Mutating a nanobody against a Bradyrhizobium ArsR family regulator

Target, a DNA-binding transcriptional regulator of the ArsR family from Bradyrhizobium: MVDTDIFKALADPTRRKVFEKLAGGSLNASALRDGLEISQPAMSQHLAVLRAAGLVREQRQGRFVNYEVDPDGIASIGTWLARYRAYWPKRIEALSDLLKDMDQ

Starting nanobody: EVQLVESGGGLVQPGRSLTLSCAASGFSFRISIAGWYRQAPGKQRELVAAIFVKNTDYADSVKGRFTISRDNAKNSIYLQMNSLRPEDTALYYCAAISILRLGDLYWGQGTQVTVSS

This is the structural model for those sequences.
């Protein structure tokens, strides 16, 4: 199930940091490793997991590959959030009205 | 460290326009539910406009006059306010929740908008 794949992909703290870095803009794998103290093969595996979950997509230019957040993956997270909006703290309830249109 | 910094408020006459800006650091609006709230003296803070991905929502009192937008490259959201009325006078706040940090609602310090003859 798509929701299960997304949660599995974001269960790892390093993958959440990789994903958040990409939310700031397109980056190659070398730039993503900056500050993360992981090997290139480990980064490649993290990116493969995020890509398989539909959260990240590749942007190729010759032999260079950049990565970016996949907007469809963000929308899928939004749909999941809308499903559970009844459990949200009251202080953010006004923002949750926006999510009700996504539960279709 | 998360920061939201609003700008663009001021004193304007009824019928005029203003654009508010909110720049974020420490998180990304691209992956956030974000919006503008306002608080007039003696009143509760109310949602004015919100944006997530491509979806937007507005308070009934501002529909057709205000437009929220997001620029992902500048990591900023905007509120274009047209046909301003005295009742729009308030302290306007930028607010956001990252979908990666759902317990954390972040607020800016606010920018004052005063609409008066």
């Amino acid at each position: 199930m798509v929701d299960t794949d997304i949660f599995k992909a974001l269960a790892d703290p390093t993958r959440r940091k990789v994903f958040e870095k990409l939310a700031g803009g397109s980056l190659n794998a070398s730039a993503l490793r900056d500050g993360l103290e992981i090997s290139q093969p480990a980064m490649s595996q993290h990116l493969a997991v995020l890509r398989a979950a539909g959260l990240v997509r590749e942007q190729r230019q010759g032999r260079f590959v950049n990565y970016e957040v996949d907007p469809d993956g963000i929308a899928s997270i939004g749909t999941w959030l809308a499903r559970y909006r009844a459990y949200w703290p009251k202080r953010i309830e006004a923002l949750s009205d926006l999510l009700k249109d996504m539960d279709q | 460290e998360v920061q939201l910094v609003e700008s663009g408020g001021g004193l304007v006459q009824p019928g005029r326009s203003l654009t508010l800006s909110c720049a974020a650091s420490g998180f990304s609006f691209r992956i956030s539910i974000a919006g503008w709230y306002r608080q007039a003296p003696g009143k509760q803070r109310e949602l004015v406009a919100a944006i997530f991905v491509k979806n937007t929502d507005y308070a009934d009192s501002v529909k057709g006059r205000f437009t929220i937008s997001r620029d992902n490259a500048k990591n900023s959201i905007y509120l274009q306010m047209n046909s301003l009325r005295p009742e729009d006078t308030a302290l306007y706040y930028c607010a956001a929740i990252s979908i990666l940090r759902l317990g954390d609602l972040y607020w800016g310090q606010g920018t004052q908008v005063t609409v008066s003859s």

The site is mostly helical. Target residues F19, A23, I74, L81, W88, L95 and L99 offer hydrophobic surface, accompanied by the charged E20 and R91. All structures and binding effects here are computed, and none is measured experimentally.

Numbering is sequential along each chain and follows no antibody scheme. Residues belong to the nanobody unless marked as the target's. Each mutant is compared with the parent sequence, the best design up to that point.

1. What does A50Y do in CDR2, where alanine only grazes target L98? Prediction: It is expected to hurt binding, and the mutant has no reliable docked position. Tyrosine may be too large for the space around this alanine.

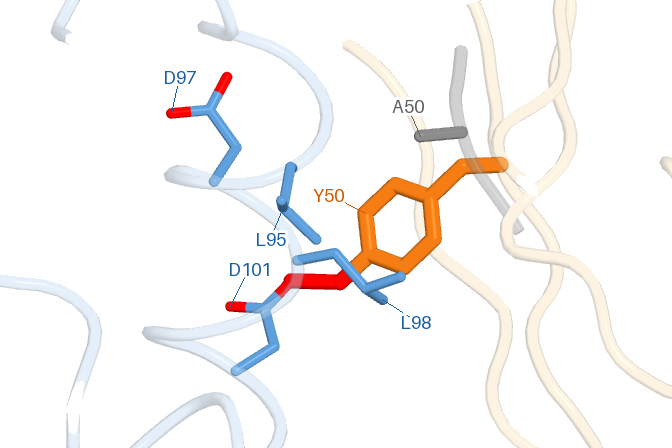
A50Y near target L95, D97, L98 and D101, with the old side chain gray, the new one orange and target residues blue. Only one of the repeated predictions is pictured each time, with dashes for its possible hydrogen bonds; some don't hold up in repeat predictions, and the text doesn't count them.

2. S28 in CDR1 rests on target A23 and hydrogen-bonds to its backbone, while N55 in CDR2 brushes target M102. How does S28P with N55K fare? Prediction: The pair is expected to hurt, leaving the binding arrangement uncertain. Proline removes the serine hydroxyl and constrains the loop, a plausible cost, though neither mutation is tested alone.

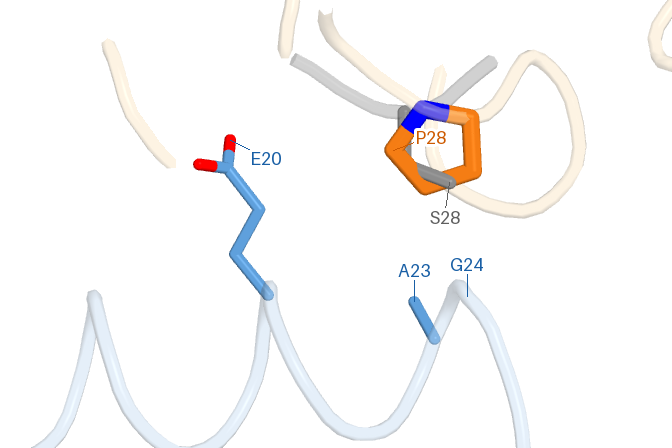
S28P beside target E20, A23 and G24.

3. What if S28L replaces that same partner of target A23, while A34F enlarges a CDR1 residue with no consistent target contact? Prediction: This mutant is expected to hurt binding, and no convincing complex emerges. Leucine cannot form a side-chain hydrogen bond, and phenylalanine might crowd the base of the loop.

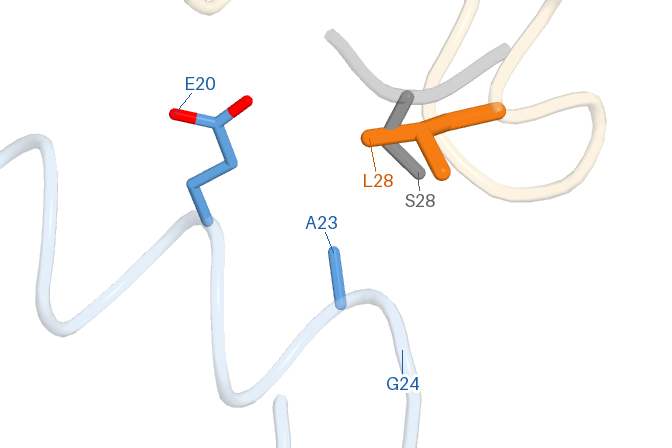
S28L with target E20, A23 and G24.

4. R30 in CDR1 hydrogen-bonds to the backbone of target A23, and L102 in CDR3 lies against target L81. What follows from R30F with L102V? Prediction: Together they are expected to hurt. The nanobody cannot be placed with confidence, perhaps because phenylalanine lacks arginine's hydrogen-bond donors or because valine has less reach than leucine.

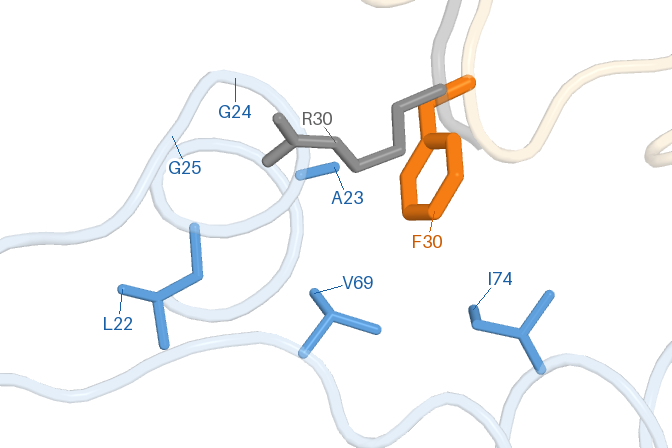
R30F among target L22, A23, V69 and I74.

5. How do A50L and I99Y affect binding, given that A50 skims target L98 and I99 in CDR3 sits against target I74 and I77? Prediction: They are expected to hurt, and the docking becomes unclear. Both larger residues tried at position 50 accompany a setback, suggesting limited room, but Y99 could also fit poorly against the target helix.

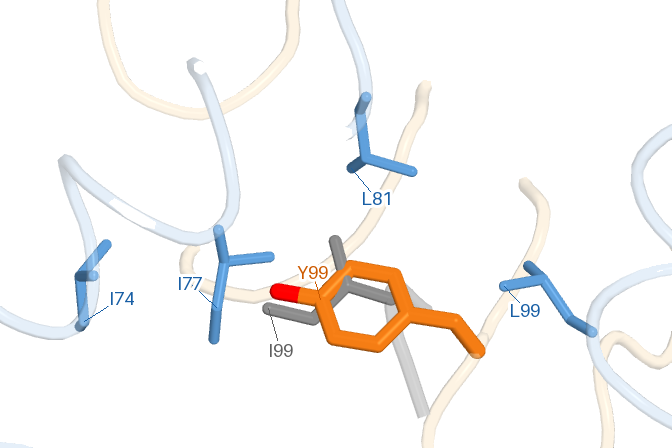
I99Y near target I74, I77, L81 and L99.

6. F52 in CDR2 covers target I74, G78 and M102, whereas T56 makes no lasting contact. What comes of F52Y with T56V? Prediction: The combination is expected to hurt and yields no dependable pose. A helix glycine leaves a shallow hollow suited to a ring, and burying an added hydroxyl there may be costly. T56V could contribute too.

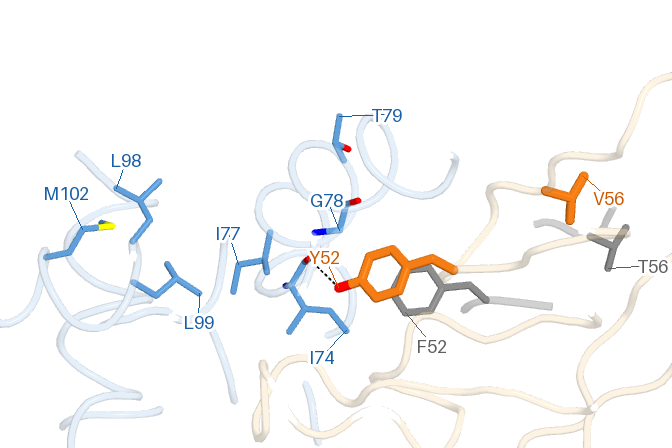
F52Y and T56V with target I74, G78, L98, L99 and M102.

7. Neither A34 nor the CDR2 residue D57 consistently touches the target. What happens with A34L and D57I? Prediction: These mutations are expected to hurt, with no well-defined complex to explain why. Added bulk at position 34 might disturb CDR1, or isoleucine might be ill-suited to the surroundings of target D97.

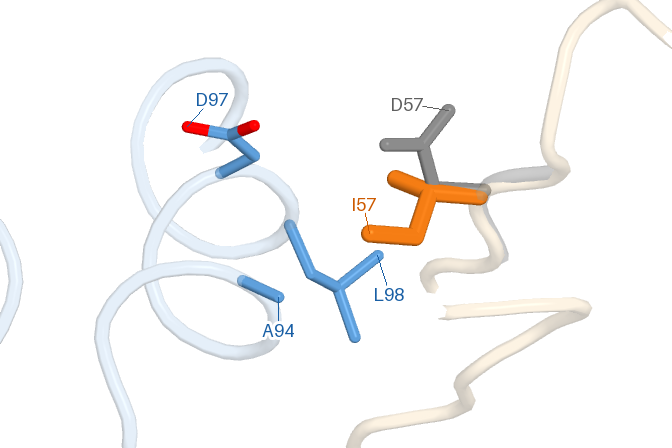
D57I, laid onto the parent's pose, near target A94, D97 and L98.

8. What about D57K alone, reversing the charge of that aspartate with no steady partner? Prediction: It is expected to help, and this mutant becomes the parent sequence. K57 lies against target D97 and L98 and forms a salt bridge with that aspartate. The attraction probably outweighs any repulsion from nearby target K100.

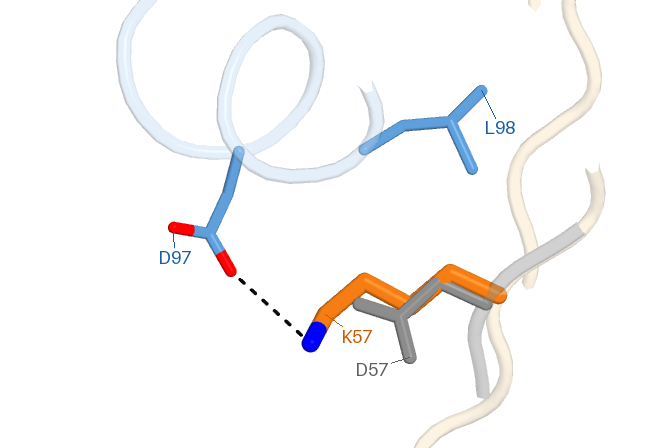
D57K beside target D97 and L98.

9. F52 now contacts target I74, G78, L98, L99 and M102, and A96 in CDR3 just reaches target L95. What is the effect of F52R with A96T? Prediction: The pair is expected to hurt greatly, and no reliable pose remains. Putting a charge into a hydrophobic patch is the likeliest cause, although A96T cannot be excluded.

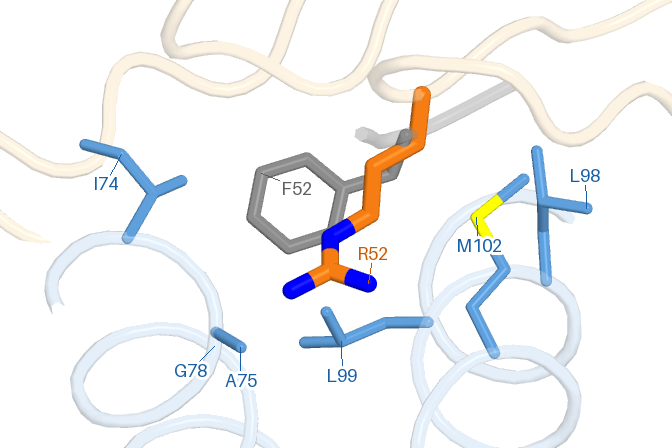
F52R among target I74, G78, L98, L99 and M102.

10. In CDR1, I33 nestles against target W88, L95 and L99, while A34 grazes target L95. What do I33P and A34Q do? Prediction: They are expected to hurt severely, leaving the complex unresolved. Proline may distort the backbone and sacrifice hydrophobic contact, and glutamine again adds bulk at position 34.

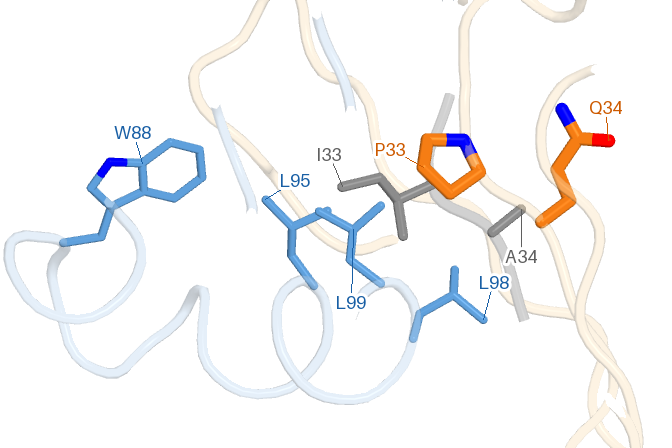
I33P and A34Q near target W88, L95, L98 and L99.

11. R30 touches target A23 and hydrogen-bonds to its backbone, and R101 in CDR3 forms a salt bridge with target E20. How does R30L with R101D compare? Prediction: This mutant is expected to hurt binding. L30 contacts target A23 and V69 without the hydrogen bond, and D101 has no steady partner. L102 gains target W88, but framework Y37 loses target A94 and I97 loses target L95. The missing polar interactions probably outweigh the new packing.

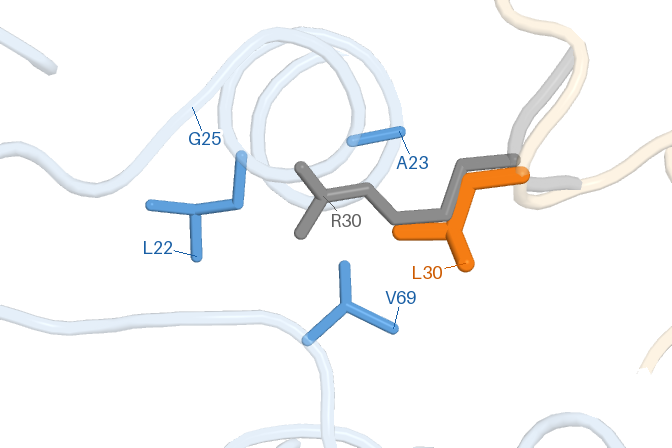
R30L with target L22, A23, G25 and V69.

12. What does A96Y make of alanine's faint contact with target L95? Prediction: The mutation is expected to hurt. Y96 finds no stable target contact, R30 loses its hydrogen bond to target A23, and Y37 parts from target A94. K57 is no longer close to target K100 either, suggesting that the ring shifts the wider interface.

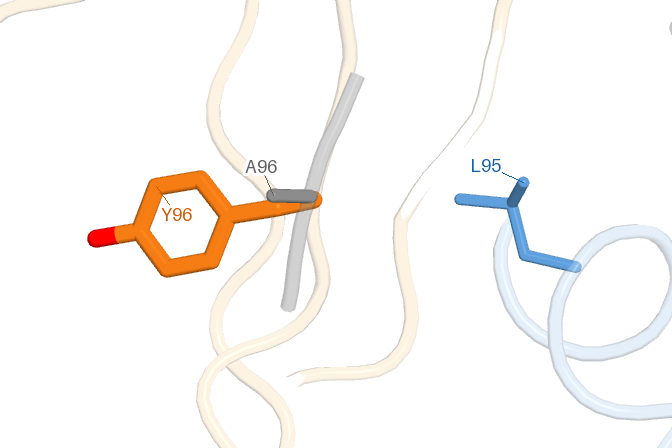
A96Y and target L95.

13. F52 spans the patch around target G78 and L99, and G103 in CDR3 now only brushes target R91. What results from F52I with G103K? Prediction: Binding is expected to be badly hurt, with no trustworthy docking. Isoleucine may be a poor substitute for a flat ring, and lysine could repel target R91.

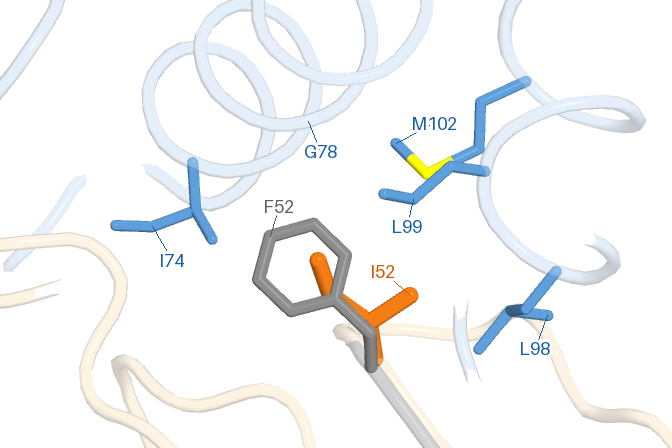
F52I among target I74, G78, L98, L99 and M102.

14. G35 in CDR1 scarcely meets target L95, while N55 rests on target L98. What changes with G35F and N55A? Prediction: The two are expected to hurt. The nanobody docks differently, with F35 on target G78 and L81 and A55 on target V69. The original arrangement may lack room for a ring in place of glycine.

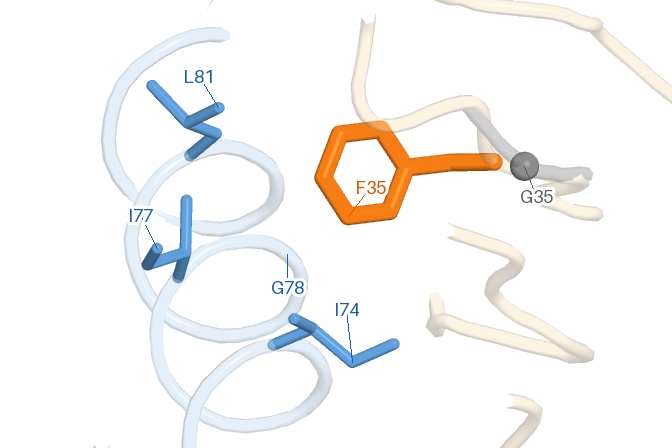
G35F near target I74, I77, G78 and L81, with the parent laid onto the mutant's pose.

15. How does I33V with F52Q fare, altering one residue on target W88, L95 and L99 and another on the patch around target G78? Prediction: It is expected to hurt a great deal, and no clear binding mode appears. A shorter side chain at 33 and a polar one at 52 probably erode the hydrophobic center of the interface.

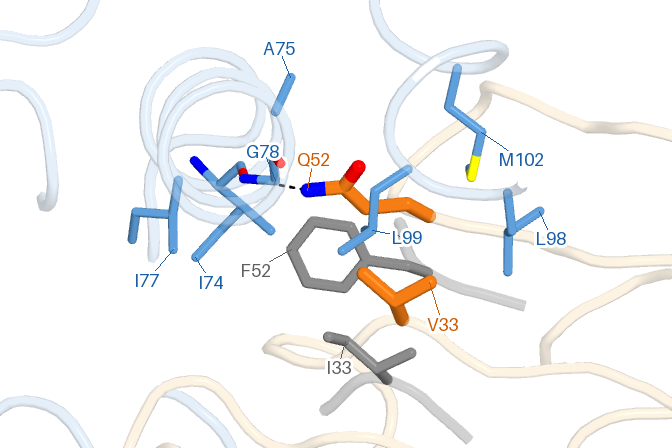
F52Q and I33V with target I74, G78, L98, L99 and M102.

16. V53 in CDR2 contacts target I74, and G103 lightly touches target R91. What do V53M and G103D bring? Prediction: They are expected to help, and both enter the parent sequence. M53 reaches target P71, I74 and A75, while D103 has no steady contact. L102 gains target W88, though K57 loses target L98 and I97 loses target L95. Methionine's reach is a plausible benefit, but aspartate might also suit the charge of target R91.

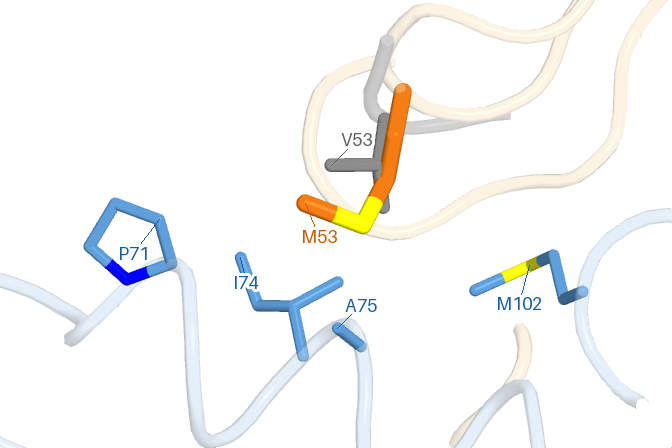
V53M near target P71, I74, A75 and M102.

17. In CDR1, I31 touches target F19, E20, A23 and I74, and I33 touches target W88, L95 and L99. What happens with I31V and I33M? Prediction: The pair is expected to hurt. V31 keeps only target A23 and I74, while M33 adds target L98. A50 and K57 also meet that leucine, and N55 hydrogen-bonds to its backbone. However, Y37 loses target L95 and K57 loses its salt bridge to target D97. These losses and the reduced coverage at 31 apparently outweigh the gains.

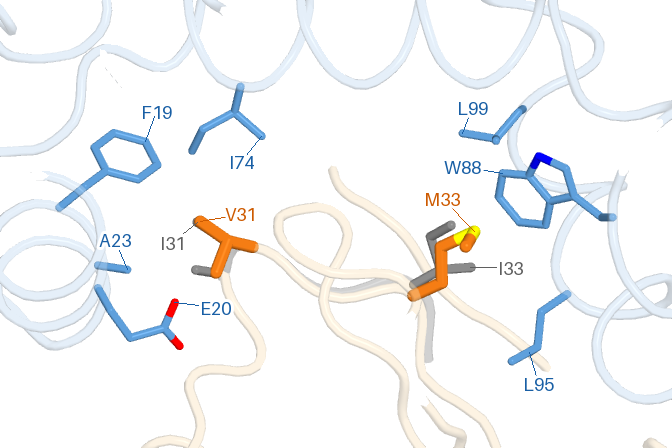
I33M and I31V with target F19, A23, I74, W88, L95 and L99.

18. N55 lies against target L98, and L102 against target L81 and W88. What is the effect of N55K with L102I? Prediction: This combination is expected to help and becomes the parent sequence. Both keep their partners, with K55 adding target M102 and I102 adding target I92. Framework L47 and CDR3 I97 also gain target L95. Broader packing probably explains the benefit, though neither mutation can claim it alone. N55K's presence here suggests that S28P was the problem in mutant 2.

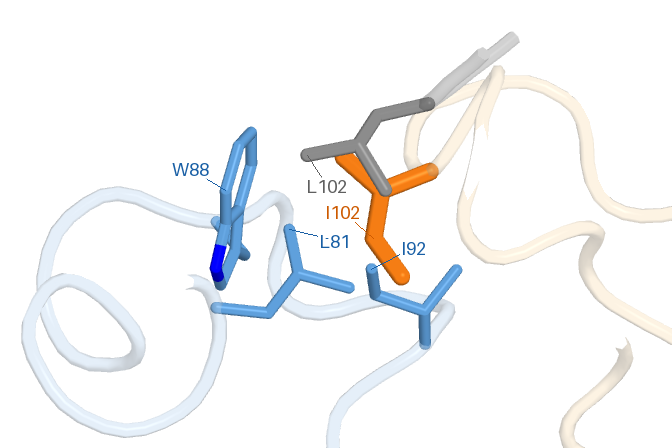
L102I beside target L81, W88 and I92.

19. S28 still touches and hydrogen-bonds to target A23, while R101 now only skims target E20. What comes of S28I with R101P? Prediction: They are expected to hurt substantially, with no credible placement on the target. Isoleucine lacks serine's hydroxyl, and proline may bend CDR3 out of shape.

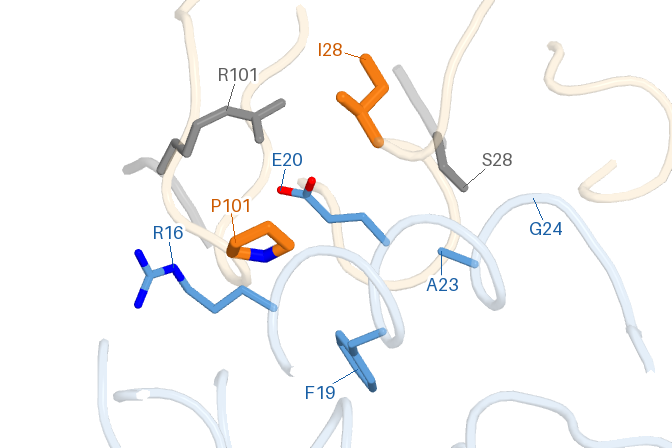
S28I and R101P, laid onto the parent's pose, near target R16, F19, E20 and A23.

The best design is mutant 18, carrying V53M, N55K, D57K, L102I and G103D. It is predicted to bind far better than the starting nanobody, with moderate confidence in the modelled interface.

Final sequence: EVQLVESGGGLVQPGRSLTLSCAASGFSFRISIAGWYRQAPGKQRELVAAIFMKKTKYADSVKGRFTISRDNAKNSIYLQMNSLRPEDTALYYCAAISILRIDDLYWGQGTQVTVSS

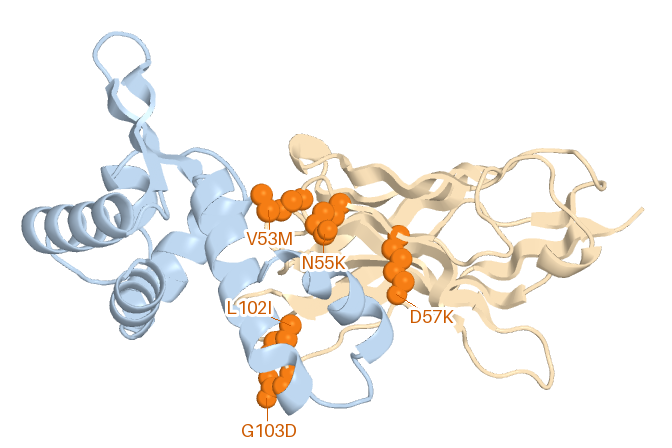
The final complex, with the target pale blue, the nanobody pale orange and side chains that differ from the start as orange spheres.

What does this target want from a binder? The predictions favor broad hydrophobic coverage. F52 lays a nonpolar ring over target G78 and its neighbors, I31 covers target F19, A23 and I74, and I33 meets target L95 and L99. In CDR3, aliphatic I97, I99, L100 and I102 spread across target F19, I77, L81, W88 and I92, while framework Y37 and L47 cover target A94 and L95. Long side chains at 53 and 55 extend this surface.

Around it, the predictions favor a few polar anchors: S28 and R30 hydrogen-bonding to the backbone of target A23, a backbone hydrogen bond from D103 to target R91, and lysine at 57 opposite target D97. Only D57K shows its predicted benefit in isolation.

The predictions disfavor replacing F52, removing hydrogen-bond donors at 28 or 30, enlarging the small residues at 34, 35, 50 or 96, and placing proline at 28, 33 or 101. Apart from A50Y and A96Y, these cautions rest on paired mutations, so the blame at any one position remains uncertain.